Target, selenoprotein W-related protein from Halobacteriales (possibly a single domain of it): MPRVNIEYCAPCRLAGEATETRRVLADWLGQRHDLNVSCSPSSEELFCVSVDGDRVWCTDPDDRIDPFEAVAAVRSQLA

Starting antibody Fv: VH: QVQLVQSGAEVKKPGASVKVSCKAFGYTFTKYYIHWVRQAPGQGLEWVGWINADTGKTNYAQKFQGRVTMTRDTSISTAYMELSRLRSDDTAVYYCAREDQSYGSLEIWGQGTMVTVSS VL: DIQMTQSPSSVSASVGDRVTIACRASESEYKGLNWYQQRPGKAPQLLIYAASPLESGVPSRFSGSGSGTDFTLTINSLQPEDFATYYCQQNYPPIPTFGGGTKLEIK

In silico complex, binder last:
């Protein structure tokens, strides 16, 4: 069972974006994969998604965070 | 080069079955999902289902549940779609298409297989 | 299931014109939306994926935009080979769905 983790800048107040990204990952990939998706706060200025410990997608926390880009990266990793 | 080549046109009577093949070239067949999409004459595109070429897992549009079976043979890199209990409104061109690994778009399409159902 | 509504259903335009085709999803805020071109008698071909990036080999006169439920395909400086039917498609689970298509006729 793949472990997907969303590491997000807590000082940047991105918990909502992380929660939404978790929901979108579950919706888009849950029919195909039995995923375990978690969110982890970080003190670093980052927003990153990892699969089994390997970062597959990171974006600047100041940018608009598009959960579909996370879906694309996780999908590619799991292929 | 990457391509999908489908079997030839079929003419069938109502009540019969048809099995269309889709042979993959130029890529690792088991790394991609194959979708089936049909198009009745003069109409739009209609999704039929997908198959995971590696595991054989399928997902069908509810309209086709119970009448469609999608399979594959990994030894010859070929996907199949079988549609049973044919009716005249199943007359269509049936396409196979390969799903992109990242964004899920249908980036490679077969040439299409015309299936005509007539008495 | 997500319903995709394309407008207009057909459009006539001249070579050199700018044409915009709209696609509206009944729900979804995310960019799982793709655009396909289908020339008469041919299989569809992917033009645009994820709302805006162009597929390899697609001319730069094509552009896509939008998010949420409202998406557009724009063709700048229409060419004769652009005579085709255009389909939007979203692939949000549980199933992908296509718009009804927009037939572009060149005068």

The site lay mainly on two helical stretches of the target, E20 to R32 and P67 to S76, with loop residues such as D66 and A79 alongside. Binder residues carry H: or L: for the heavy or light chain and are numbered sequentially along each; target residues have no prefix. Initially, H:Y33, H:W50 and H:E99 met R32, while L:N91, L:Y92 and L:P93 lay against W28. All structures were predicted, and every outcome came from comparing computed interfaces, with nothing measured. Each design was made from the best one so far, called the parent sequence, and judged against it.

For L:K31->W, the computed binding was much weaker. This CDR-L1 lysine had only grazed D66 and F68, and the mutant could not be placed reliably on the target. A bulky, uncharged ring may have suited the surroundings of acidic D66 less well than a flexible, positive side chain.

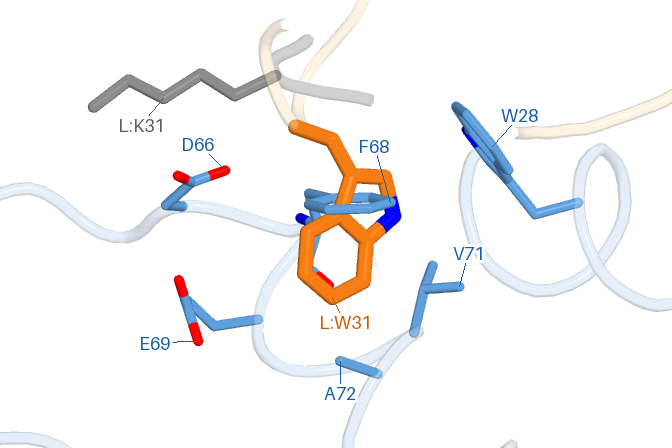
L:K31->W overlaid on the parent pose, with the old side chain gray, the new one orange, and target residues including D66, F68 and E69 blue. Here and below, any dashes link polar atoms that lie close in one sampled model; the text counts only contacts that most of the models share.

Given L:P93->M, the model expected sharply diminished binding. The proline in CDR-L3 had rested against D27 and W28, and with methionine no dependable complex emerged. Proline restricts the backbone, so it may have shaped the loop as well as supplying a compact contact.

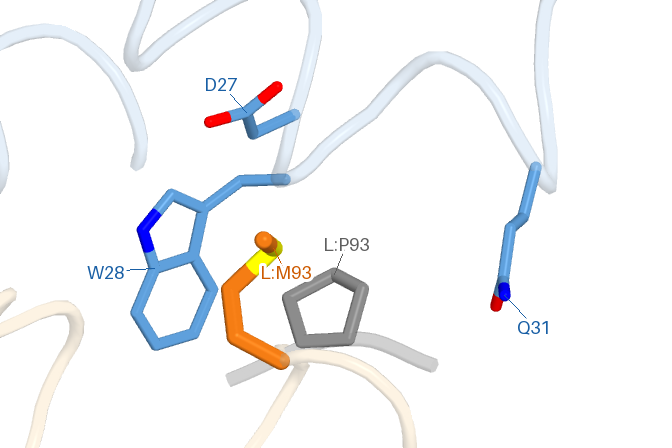
L:P93->M overlaid on the parent pose, beside target D27, W28 and Q31.

The H:G104->F form was predicted to grip the target far more tightly, and it became the parent sequence. Glycine in CDR-H3 had scarcely reached R75, whereas phenylalanine packed against W28, R32, F68, V71 and R75. The ring apparently filled a largely hydrophobic space between the helices. Elsewhere, R75 gained a salt bridge to H:E99 and a hydrogen bond to the H:D100 backbone, and L:K31 settled against D66. H:S102 lost its packing with A72, and H:Y103 its hydrogen bond to E69.

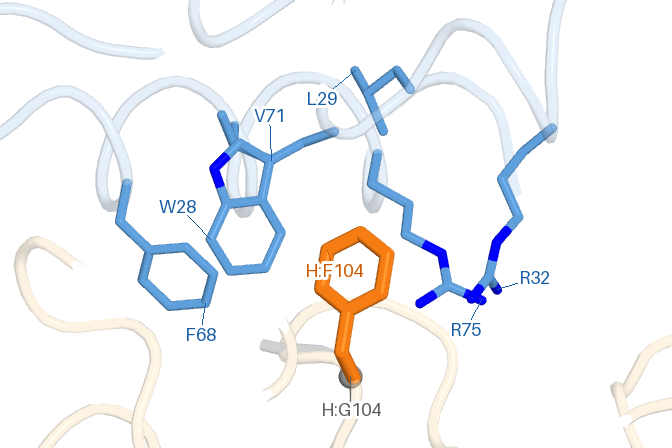
H:G104->F among target W28, L29, R32, F68, V71 and R75.

Predicted affinity for H:Q101->I was severely compromised. The glutamine had hydrogen-bonded to R75 through its backbone and leaned on A79. The mutant had no trustworthy placement to explain the loss, though a beta-branched side chain might have distorted this part of CDR-H3.

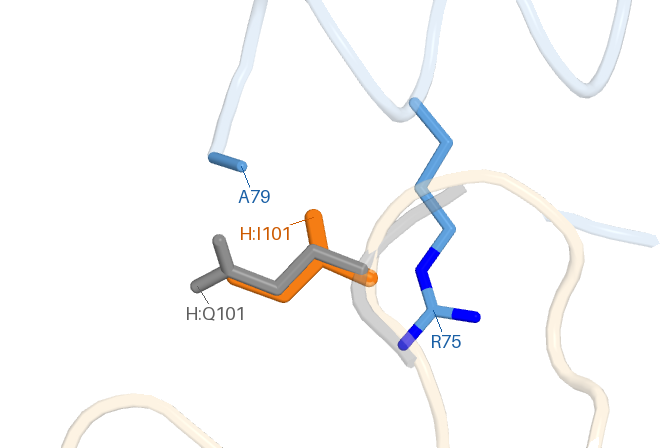
H:Q101->I overlaid on the parent pose, near target R75 and A79.

L:Y92->F was computed to strongly disfavor complex formation. The CDR-L3 ring still lay against D27 and W28, but the hydrogen bond to D27 disappeared with the hydroxyl. L:Y30 also lost its packing against E20, and L:K31 lost its D66 contact and a salt bridge to E69. The hydroxyl probably helped seat the light chain as a whole.

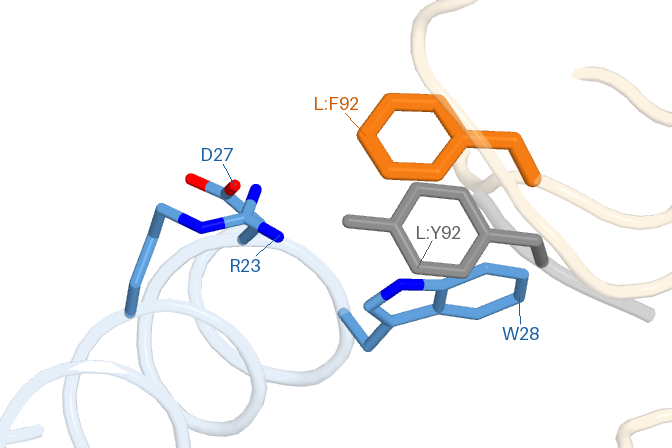
L:Y92->F with target R23, D27 and W28.

Carrying L:P93->Y, the Fv was predicted to be a much weaker binder than the parent sequence. Proline had again been packed against D27 and W28, and the mutant's position was uncertain. Since flexible methionine and aromatic tyrosine both fared badly, proline's small size or backbone constraint seemed important.

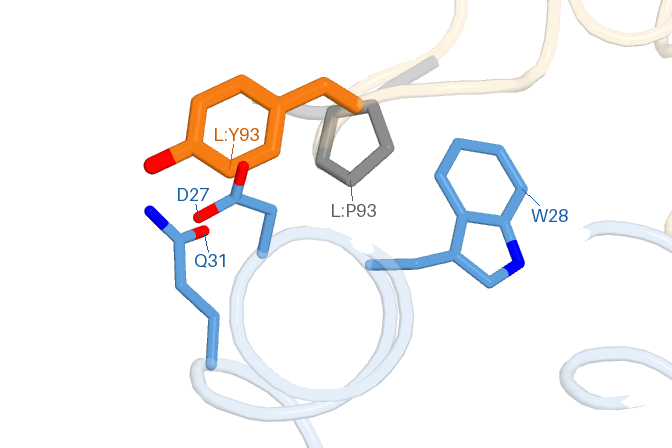
L:P93->Y with target D27, W28 and Q31.

Binding computed for H:W50->T was far weaker. This CDR-H2 tryptophan had only brushed Q31 and R32 in the parent sequence, yet the threonine design yielded no reliable complex. Such light contacts did not explain the drop; the large ring may have supported neighboring loops.

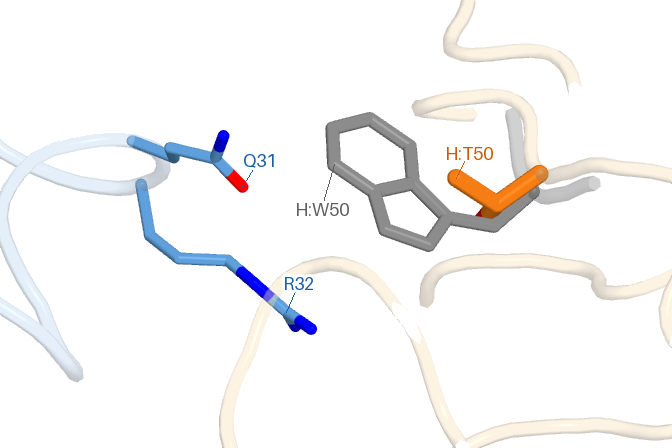
H:W50->T overlaid on the parent pose, beside target Q31 and R32.

With L:N91->D, the model expected greatly reduced binding. Aspartate in CDR-L3 touched W28 as asparagine had, and the H:Y103 backbone gained a hydrogen bond to R75. However, L:K31 lost its D66 packing and E69 salt bridge, and L:Y92 no longer packed against D27. A negative charge was plausibly costly to bury beside W28, where a neutral amide had fitted.

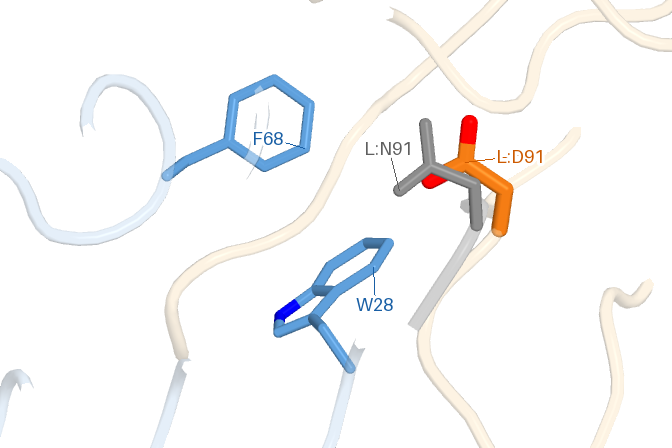
L:N91->D with target W28 and F68.

The H:Y103->I form was modelled as holding the target much less tightly. The CDR-H3 tyrosine had covered F68 and A72, and with isoleucine the binder found no convincing position. A short, branched side chain probably could not replace the reach and flat face of the ring.

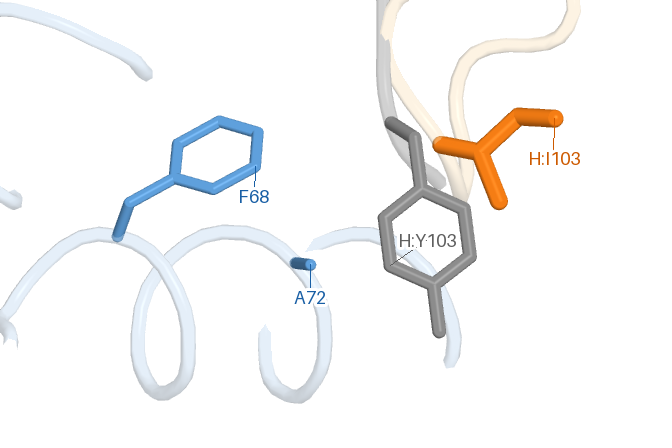
H:Y103->I overlaid on the parent pose, near target F68 and A72.

For H:E99->G, predicted affinity fell steeply. The glutamate at the base of CDR-H3 had formed salt bridges with R32 and R75, and the mutant could not be positioned with confidence. Glycine removed the charge that paired with these arginines and may also have loosened the loop.

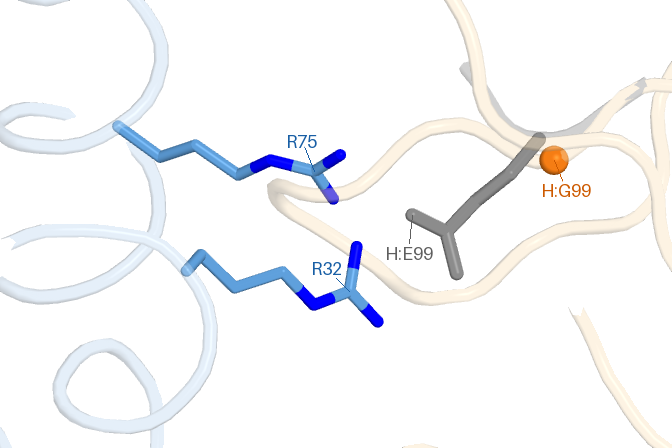
H:E99->G overlaid on the parent pose, with target R32 and R75.

H:S102->Q was predicted to favor complex formation, and it joined H:G104->F in the parent sequence. The CDR-H3 serine had hydrogen-bonded to S76. Glutamine instead bonded to the A72 backbone and packed against A72 and S76, while the L:N91 backbone gained a hydrogen bond to W28. The longer side chain seemed able to lie along the helix while still satisfying its polar tip.

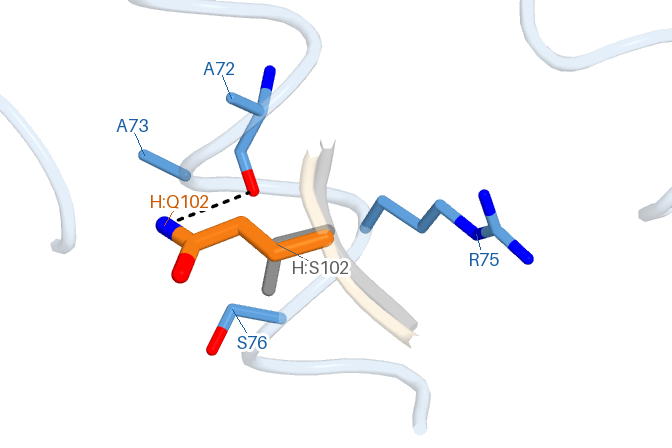
H:S102->Q with target A72, A73, R75 and S76.

Carrying H:E99->G on this updated background, the Fv was again expected to bind far more weakly. The parent sequence had retained the salt bridges to R32 and R75, and without the glutamate no credible complex was obtained. H:Q102 evidently could not compensate.

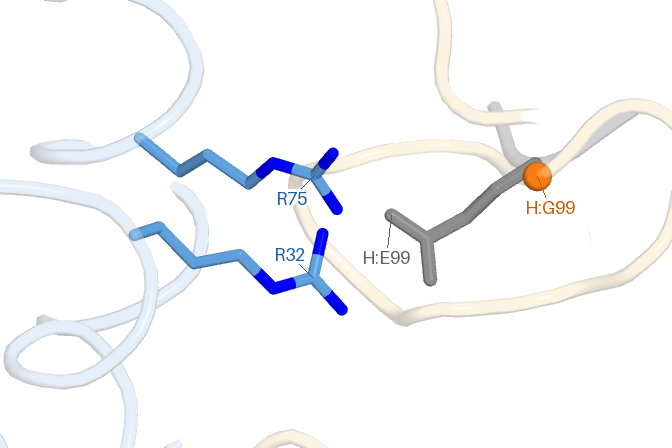
H:E99->G overlaid on the updated parent pose, with target R32 and R75.

The computation for L:A50->L gave much weaker binding. Leucine in CDR-L2 packed against F68, which alanine had hardly reached, and L:P94 gained contact with Q31. But H:Y103 came away from F68, and hydrogen bonds were lost from H:Q102 to the A72 backbone and from L:Y30 to E20. The added bulk seemed to make its own contact by displacing more useful ones.

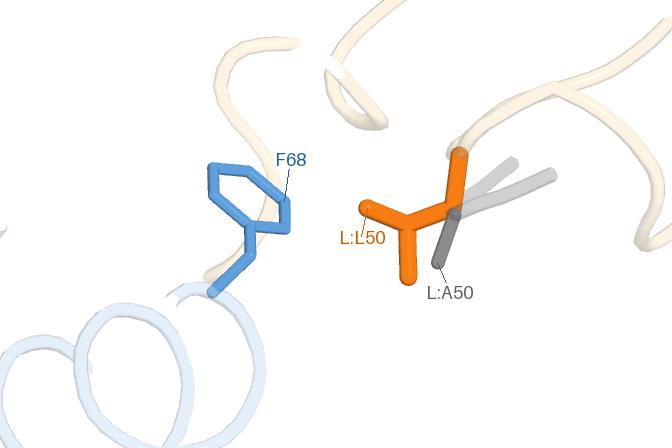
L:A50->L beside target F68.

Given H:Y103->F, the model expected diminished binding, though the drop was less severe than for isoleucine. Phenylalanine kept the packing against F68 and A72, while the L:N91 backbone lost its hydrogen bond to W28. Together, the substitutions suggested that the ring mattered most. The hydroxyl also seemed to help, although its direct contacts did not show why.

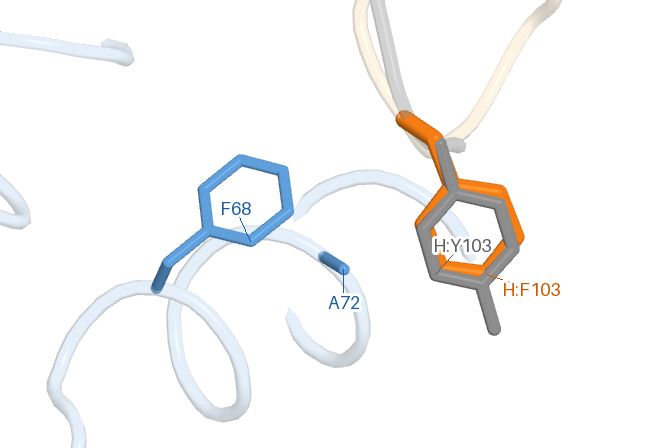
H:Y103->F with target F68 and A72.

The H:Q102->W form had a far looser predicted grip on the target. Glutamine had fitted against A72 and S76 and bonded to the A72 backbone; tryptophan left the binding arrangement unresolved. A position that accepted serine and preferred glutamine may have lacked room for a broad, rigid ring.

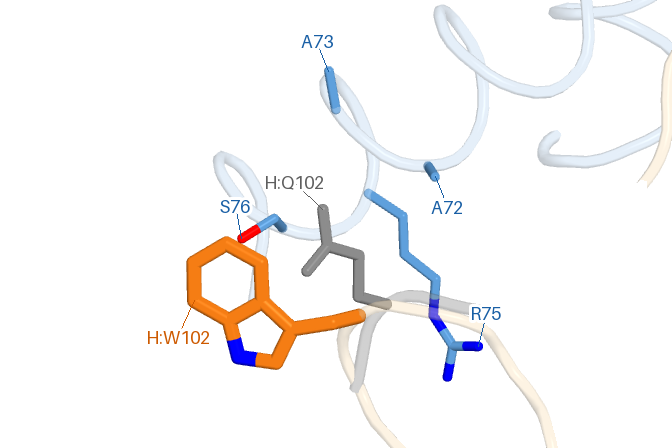
H:Q102->W overlaid on the parent pose, near target A72, A73, R75 and S76.

Predicted affinity for L:E29->V was improved, and the mutation was kept. Both side chains at this CDR-L1 position only skimmed W28, so direct contact did not explain the gain. L:K31 and L:A50 now packed against F68, while L:K31 gave up a backbone hydrogen bond to D66 and its salt bridge to E69. Valine may have acted indirectly, by changing how the loop sat.

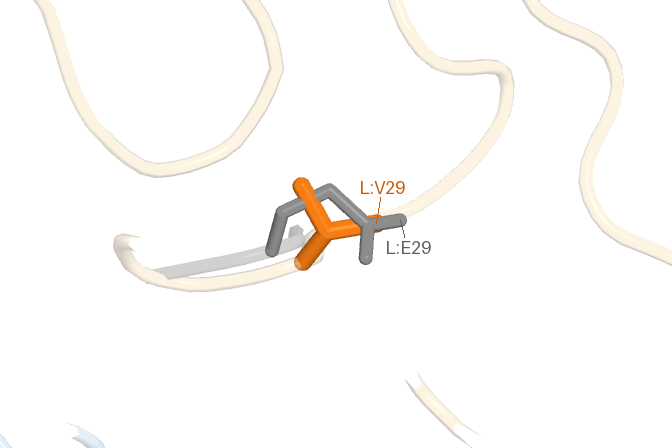
L:E29->V, with no target residue close enough to be drawn.

The best design of the series combined H:G104->F, H:S102->Q and L:E29->V. It ranked far above the starting Fv, and its interface was predicted with confidence.

Final sequence: VH: QVQLVQSGAEVKKPGASVKVSCKAFGYTFTKYYIHWVRQAPGQGLEWVGWINADTGKTNYAQKFQGRVTMTRDTSISTAYMELSRLRSDDTAVYYCAREDQQYFSLEIWGQGTMVTVSS VL: DIQMTQSPSSVSASVGDRVTIACRASESVYKGLNWYQQRPGKAPQLLIYAASPLESGVPSRFSGSGSGTDFTLTINSLQPEDFATYYCQQNYPPIPTFGGGTKLEIK

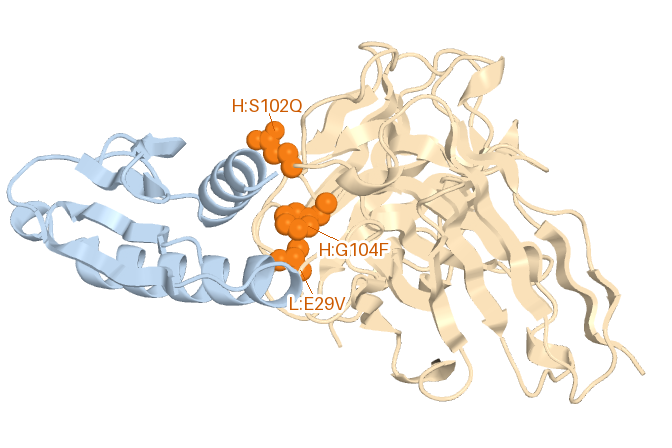
The whole final complex, with the target pale blue, the binder pale orange and the side chains that differ from the start as orange spheres.

Overall, the predictions favored a CDR-H3 that spanned the two helices. That meant phenylalanine at H:104 against W28, F68 and V71, and an acidic side chain at H:99 to pair with R32 and R75. They also favored an aromatic ring, preferably tyrosine, at H:103 over F68 and A72, a slender polar glutamine at H:102 along A72 and S76, and retention of H:Q101 and the CDR-H2 tryptophan H:W50.

On the light chain, they favored a neutral amide at L:91, a tyrosine with its hydroxyl at L:92 and proline at L:93, all gathered around D27 and W28. A small residue suited L:50, and valine was preferred to glutamate at L:29. The changes to avoid were added bulk at L:31, L:50, L:93 or H:102, negative charge at L:91, and removal of the polar partners of D27, R32 and R75. Larger side chains appeared to help only where they had room to fit.